# Tuning a nanobody against the UPF0225 protein GHA_02128

The nanobody covered a surface of GHA_02128 built mostly from strands, with helix and loop residues alongside, where aromatic and aliphatic side chains mixed with charged ones. Every structure and outcome described here was predicted by computation, and none was measured in an assay.

Target: MPLSPHAACPCGRTTAQGLPVAYADCCARFVEHFDTAPAPDAEHLMRSRYSAFVTENAPYLLATWHPSQRPATLDFEAGAKWLGLQVKAFQATGAATAEVEFVARFRVGGRAVRLHERSRFVHEDGRWFYVDGDQF

Starting nanobody: QVQLQESGGGLVQAGGSLRLSCAVSGITSSSAIMYWYRQAPGKQRELVAIIHVDGSTDYADSAKGRFTISRDNTKNTVYLQMDNLKPEDTAVYYCNAAYEMVHYWGQGTQVTVSS

Numbering runs sequentially along each chain, not by an antibody scheme. Each round changed nanobody residues in the best design so far and was judged against that design.

## Round 1

Tyr35→Phe altered a CDR1 ring that grazed target Phe106, Val108 and Val113, and Tyr99→Pro removed a CDR3 ring resting on target Gln135. The short version: likely no change in binding, so neither was kept. Phe35 settled against Val113 while Pro99 loosened the Gln135 contact, perhaps an even trade.

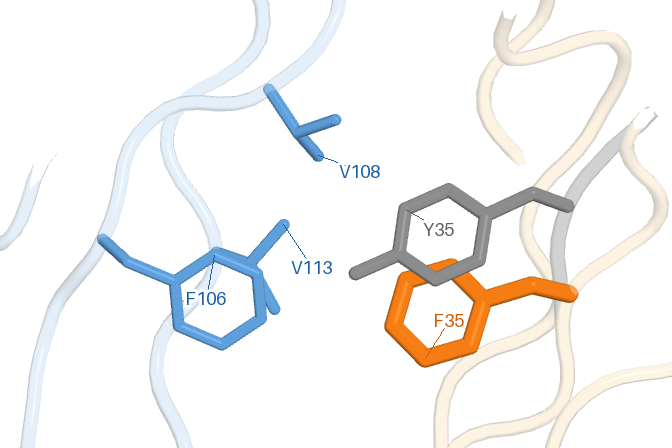
Tyr35→Phe, with the old side chain gray, the new one orange, and target Phe106, Val108 and Val113 blue. Throughout, dashed lines are the polar contacts of just the one model drawn; only those that persist from model to model count as bonds in the text.

## Round 2

Ile50→Leu and Val53→Trp in CDR2 came with Tyr99→Ser. Ile50 had brushed target Arg111 and Val113, Val53 had lain against Gln135 and Phe136, and Tyr99 against Gln135. Predicted affinity fell sharply. No reliable pose emerged, so contacts could not explain the loss.

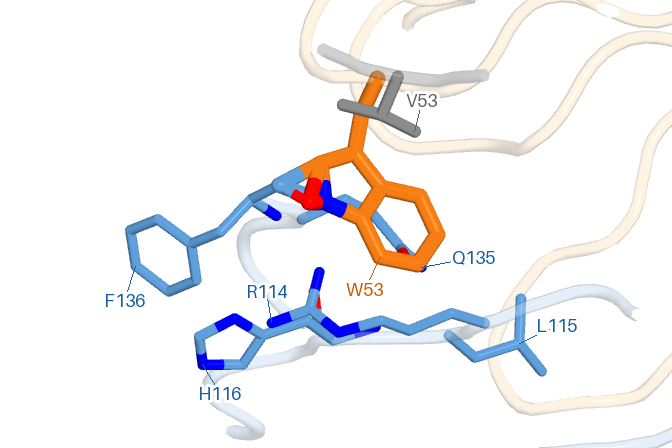
Val53→Trp near target Leu115, Gln135 and Phe136.

## Round 3

Ile50→Glu put an acid near target Arg111 and Val113, while His103→Phe replaced a CDR3 residue lying against target Glu77 and Phe106. The pair made modelled binding much weaker. The nanobody could not be placed with confidence, leaving the cause open.

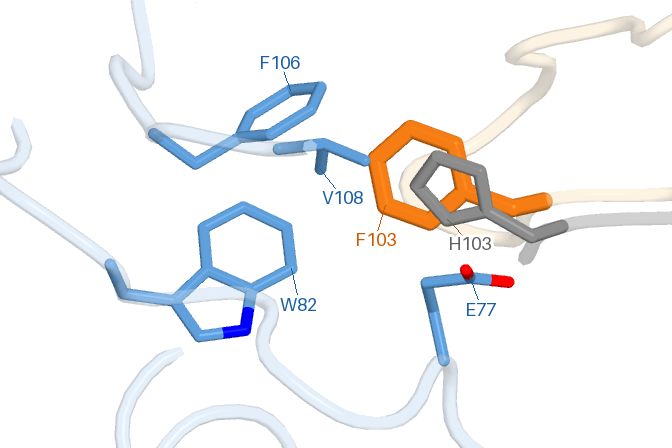
His103→Phe near target Glu77, Trp82 and Phe106.

## Round 4

Ile50→Thr accompanied Tyr59→Leu in CDR2, where the backbone had hydrogen-bonded to target Arg111. Relative to the starting design, the predicted interaction was far weaker, with no dependable pose. Ile50 may have mattered more than its light contacts suggested, although it was never changed alone.

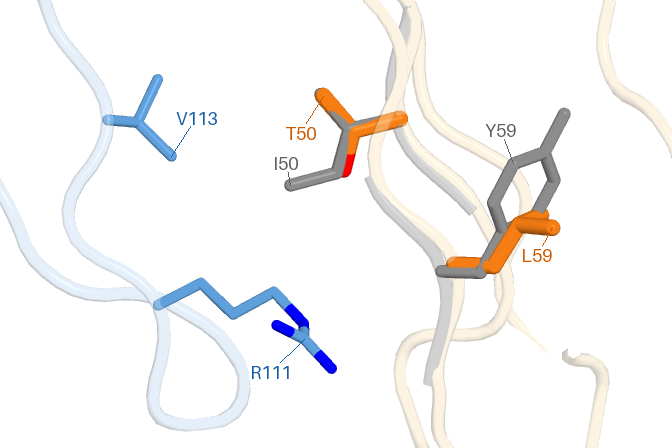
Ile50→Thr and Tyr59→Leu laid onto the earlier design's pose, beside target Arg111 and Val113.

## Round 5

Tyr35→Phe returned with Tyr99→Asn and Glu100→Arg. In CDR3, Glu100 had hydrogen-bonded to target Tyr130 and the Gly133 backbone, but sat against Asp132 and near Glu117. For predicted binding the set was beneficial, and it was carried forward.

Arg100 lay against target Trp65 and Tyr130, Phe35 met Phe106 and Val113, and Asn99 only skimmed Gln135. Removing a carboxylate from between two target acids plausibly helped, though no single change can take the credit.

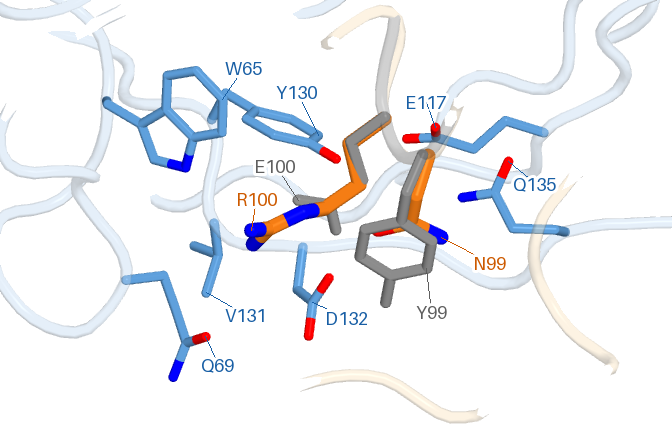
Glu100→Arg and Tyr99→Asn near target Trp65, Glu117, Tyr130, Asp132 and Gln135.

## Round 6

Met34→Asn changed a CDR1 residue with no lasting target contact, and Ala98→Ile enlarged a CDR3 residue that scarcely reached target Phe106. Together they strengthened the computed interaction and were kept.

Ile98 packed against target Phe106 and Leu115, with a backbone hydrogen bond to Gln135, while Asn34 stayed out of contact. Better filling of this hydrophobic patch seemed the likelier explanation.

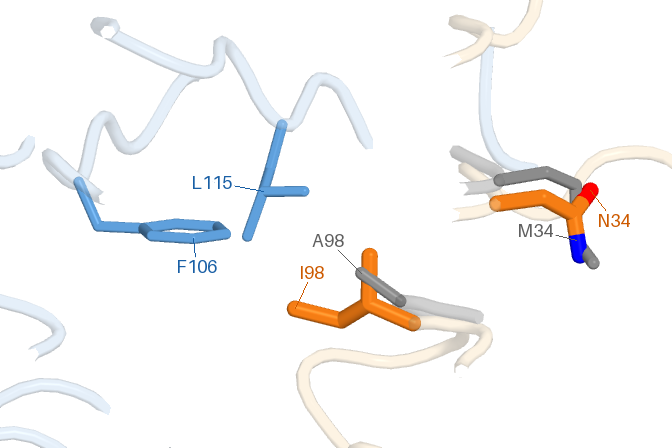
Ala98→Ile and Met34→Asn, with target Phe106 and Leu115.

## Round 7

Phe35→Glu replaced the ring on target Val113, and Arg100→Gln removed a charge that by now formed a salt bridge with target Asp132. In short, binding was likely much worse. No trustworthy pose remained, but an acid on a hydrophobic surface and a lost ion pair could both have been costly.

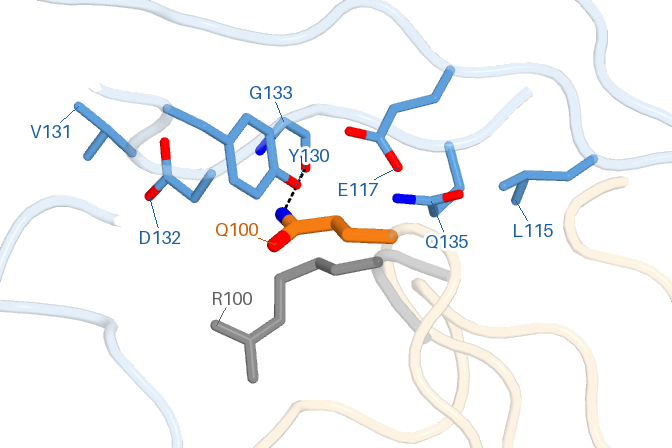
Arg100→Gln near target Glu117, Tyr130 and Asp132.

## Round 8

Ser31→Leu in CDR1 joined Val53→Asp and Arg100→Tyr. The old residues had, respectively, grazed target Gln135, leaned on Phe136 and paired with Asp132. Under these changes, expected affinity went down.

Tyr100 packed against target Glu117, Tyr130, Asp132 and Gly133 but offered no positive charge, and Leu31 and Asp53 made only glancing contacts. The lost salt bridge and Phe136 packing probably outweighed the gains.

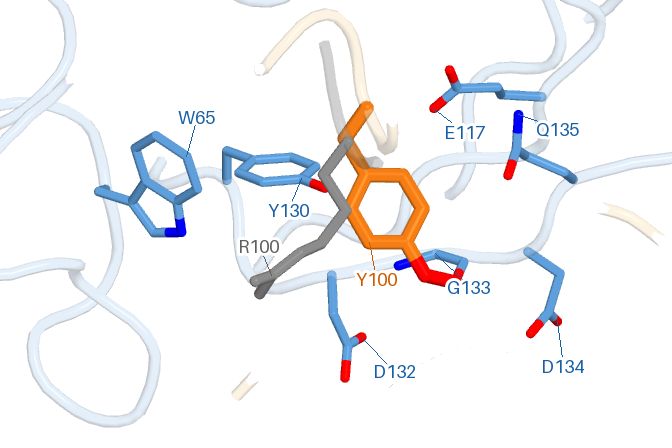
Arg100→Tyr near target Glu117, Tyr130, Asp132 and Gly133.

## Round 9

Ser31→Gln and Ile33→Val both lay in CDR1, where Ser31 had brushed target Gln135 and Ile33 had covered Val113 and Leu115. They made predicted binding stronger and were carried forward. Gln31 only skimmed target Asp134 and Gln135, and Val33 retained just Val113, so the contacts did not explain the gain.

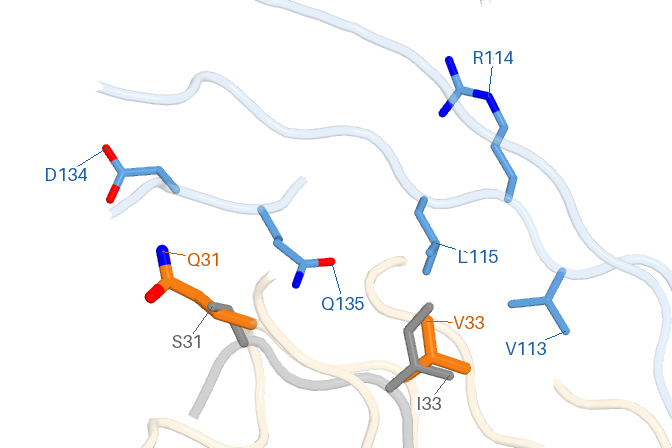
Ile33→Val and Ser31→Gln near target Val113, Leu115, Asp134 and Gln135.

## Round 10

Phe35→Tyr and, in CDR2, His52→Leu changed residues resting on target Val113, while Arg100→Gly deleted the side chain on Tyr130 and Asp132. Against the best design so far, the modelled interaction was far weaker.

Tyr35 hydrogen-bonded to target Glu77 and shifted to Val108, while Leu52 and Gly100 hardly made contact. New salt bridges elsewhere apparently could not offset the losses at Val113 and Asp132.

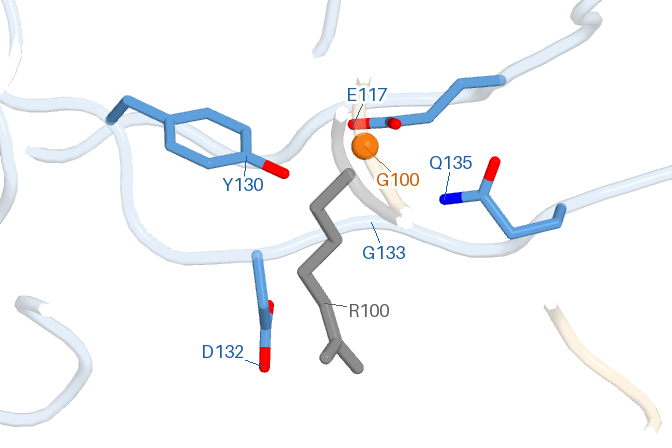
Arg100→Gly near target Glu117, Tyr130 and Asp132.

## Round 11

Gln31→Arg added charge beside target Asp134 and Gln135, and Tyr59→Gly stripped the side chain from a residue bonded to target Arg111. For predicted binding the pair was neutral, and it was not kept. Arg31 hydrogen-bonded to the Gln135 backbone, and Gly59 preserved the Arg111 bond, which needed only main chain.

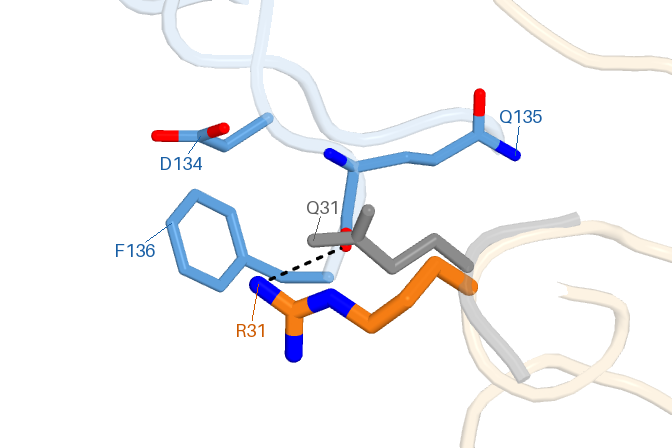
Gln31→Arg near target Asp134, Gln135 and Phe136.

## Round 12

Val33→Leu and His52→Leu replaced neighbours of target Val113, and Val53→Phe enlarged the residue on Phe136. The main point was that the computed interaction weakened greatly.

Leu33 and Phe53 reached more of the target, including Leu115, yet nanobody positions 35 and 52 lost their packing on Val113. The extra bulk may have disturbed a close fit.

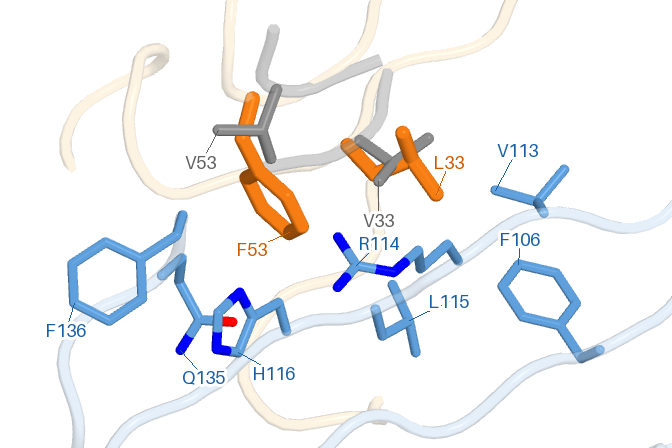
Val33→Leu and Val53→Phe near target Phe106, Val113, Leu115 and Phe136.

## Round 13

Val33→Ile restored the original residue over target Val113, and Arg100→Gln neutralized the partner of target Asp132. Put briefly, binding was likely worse.

Gln100 hydrogen-bonded to target Tyr130 but could not form the salt bridge. Ile33 regained target Leu115 as nanobody Phe35 slipped off Val113, so either change could have contributed.

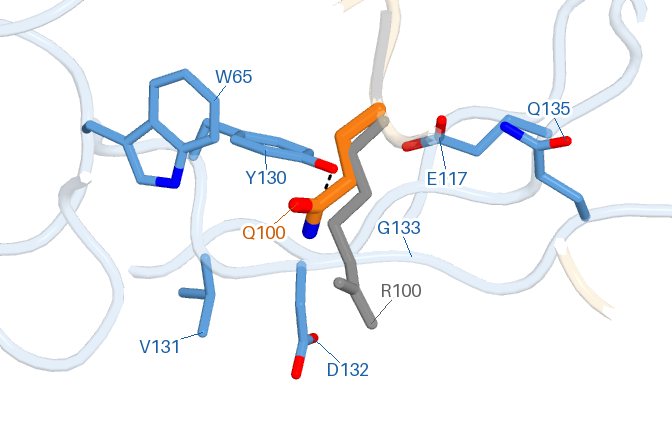
Arg100→Gln near target Trp65, Tyr130 and Asp132.

## Round 14

Tyr59→Arg, beside target Arg111, came with Val102→Phe in CDR3, where valine had nestled against target Trp65 and Leu74. Predicted affinity dropped.

Arg59 kept the backbone bond, while Phe102 held Leu74 but traded Trp65 for Thr73. The ring may have been too large, though placing arginine near arginine could also have hurt.

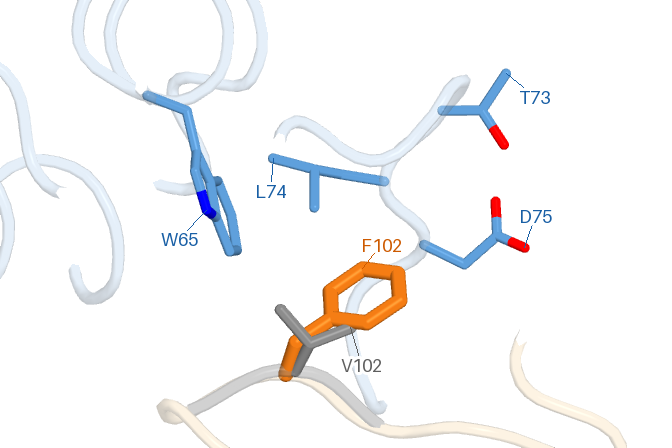
Val102→Phe near target Trp65, Thr73 and Leu74.

## Round 15

Tyr59→Ile and Arg100→Val put branched hydrophobic residues in place of the partners of target Arg111 and Asp132. They made modelled binding weaker. Ile59 held the backbone bond and Val100 met target Glu117 and Tyr130, leaving the missing salt bridge as the likelier cause.

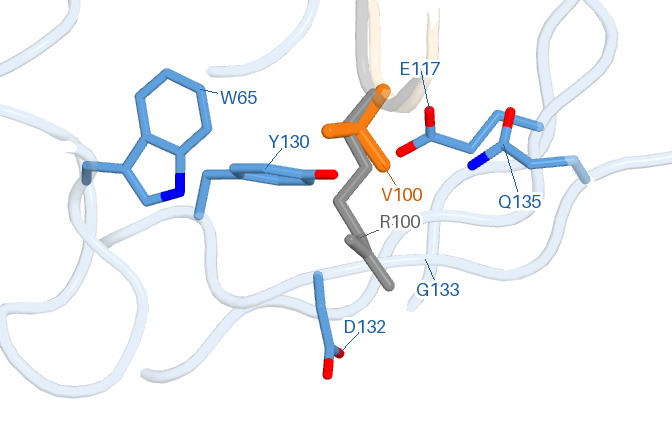
Arg100→Val near target Glu117, Tyr130 and Asp132.

## Round 16

Tyr59→Ser, next to target Arg111, was paired with Asn99→Tyr, where asparagine had just reached target Gln135. Relative to the best design so far, the predicted interaction was about the same, and neither was kept. Ser59 maintained the backbone bond and Tyr99 rested on Gln135 again, suggesting that both positions were tolerant.

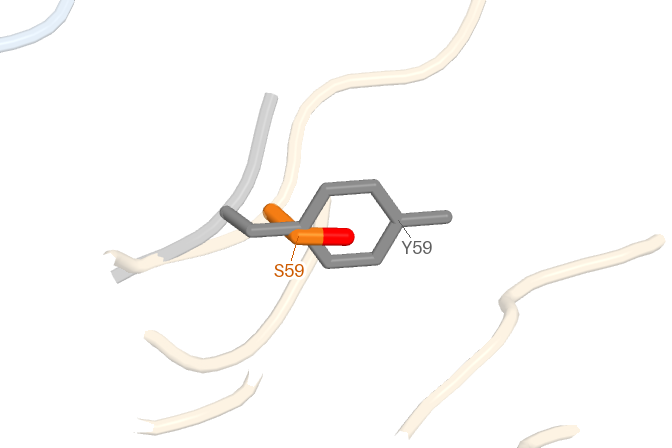
Tyr59→Ser, with no target residue close enough to be drawn.

## Round 17

Val33→Ile and Ile98→Ala reverted the residues covering target Val113 and the Phe106–Leu115 patch, respectively. For computed binding this was detrimental. Ala98 scarcely reached Phe106, and although Ile33 gained Leu115, nanobody Phe35 again left Val113. An underfilled patch and a crowded CDR1 were both plausible causes.

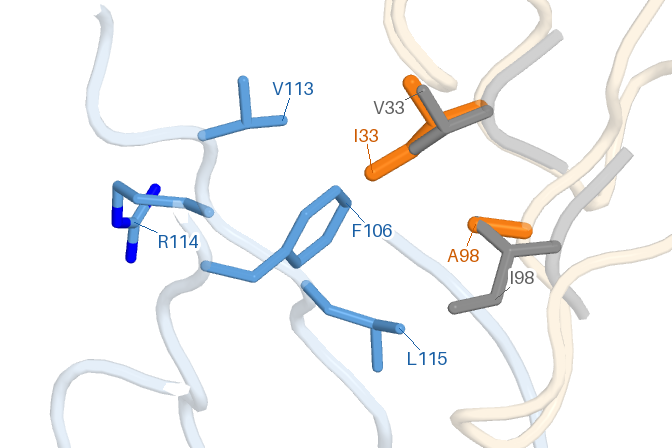
Val33→Ile and Ile98→Ala near target Phe106, Val113 and Leu115.

## Round 18

Ile98→Leu moved the branch point of the side chain on target Phe106 and Leu115, and Asn99→Tyr enlarged the residue grazing Gln135. The upshot was a weaker predicted interaction.

Leu98 kept the same partners and Tyr99 lay against Gln135, so the contacts revealed no cause. Since Tyr99 had been tolerated in round 16, side-chain shape at position 98 was the stronger suspect.

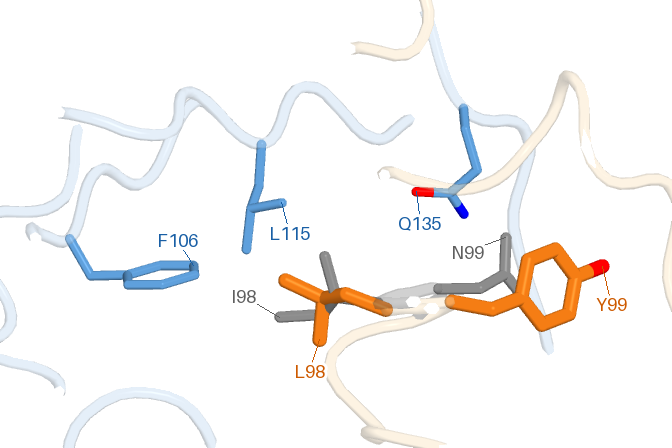
Ile98→Leu and Asn99→Tyr near target Phe106, Leu115 and Gln135.

## What this target wants from a binder

The best design overall came from round 9 and was predicted to bind far better than the start, with a confidently modelled interface. It carried Ser31→Gln, Ile33→Val, Met34→Asn, Tyr35→Phe, Ala98→Ile, Tyr99→Asn and Glu100→Arg.

Final nanobody: QVQLQESGGGLVQAGGSLRLSCAVSGITSSQAVNFWYRQAPGKQRELVAIIHVDGSTDYADSAKGRFTISRDNTKNTVYLQMDNLKPEDTAVYYCNAINRMVHYWGQGTQVTVSS

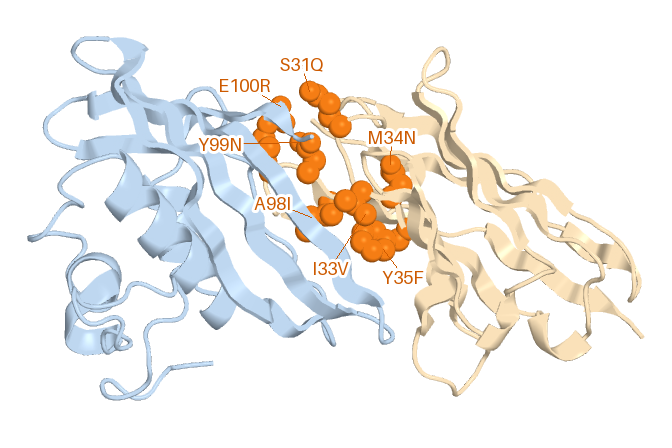
The final complex, with the target pale blue, the nanobody pale orange and side chains that differ from the start as orange spheres.

In CDR3, the predictions favored isoleucine at 98 over target Phe106 and Leu115, arginine at 100 against Tyr130 and Asp132, and a compact valine at 102 beside Trp65 and Leu74. Nanobody Met101, never varied, sat among target Tyr50, Phe53, Trp82 and Phe102.

Elsewhere they favored nanobody Val33, Phe35 and His52 gathered around target Val113, and a small hydrophobic residue at 53 on target Phe136. Target Arg111 was held by nanobody Ile50, Asp58, Asp61 and the backbone of residue 59. Positions 31, 59 and 99 appeared more permissive.

Because changes always came in groups, these preferences are inferences. The predictions argued against replacing nanobody Ile50, losing the positive charge at 100, putting acids at 35 or 53, and adding bulk at 33, 53 or 102, even when the larger residue touched more of the target.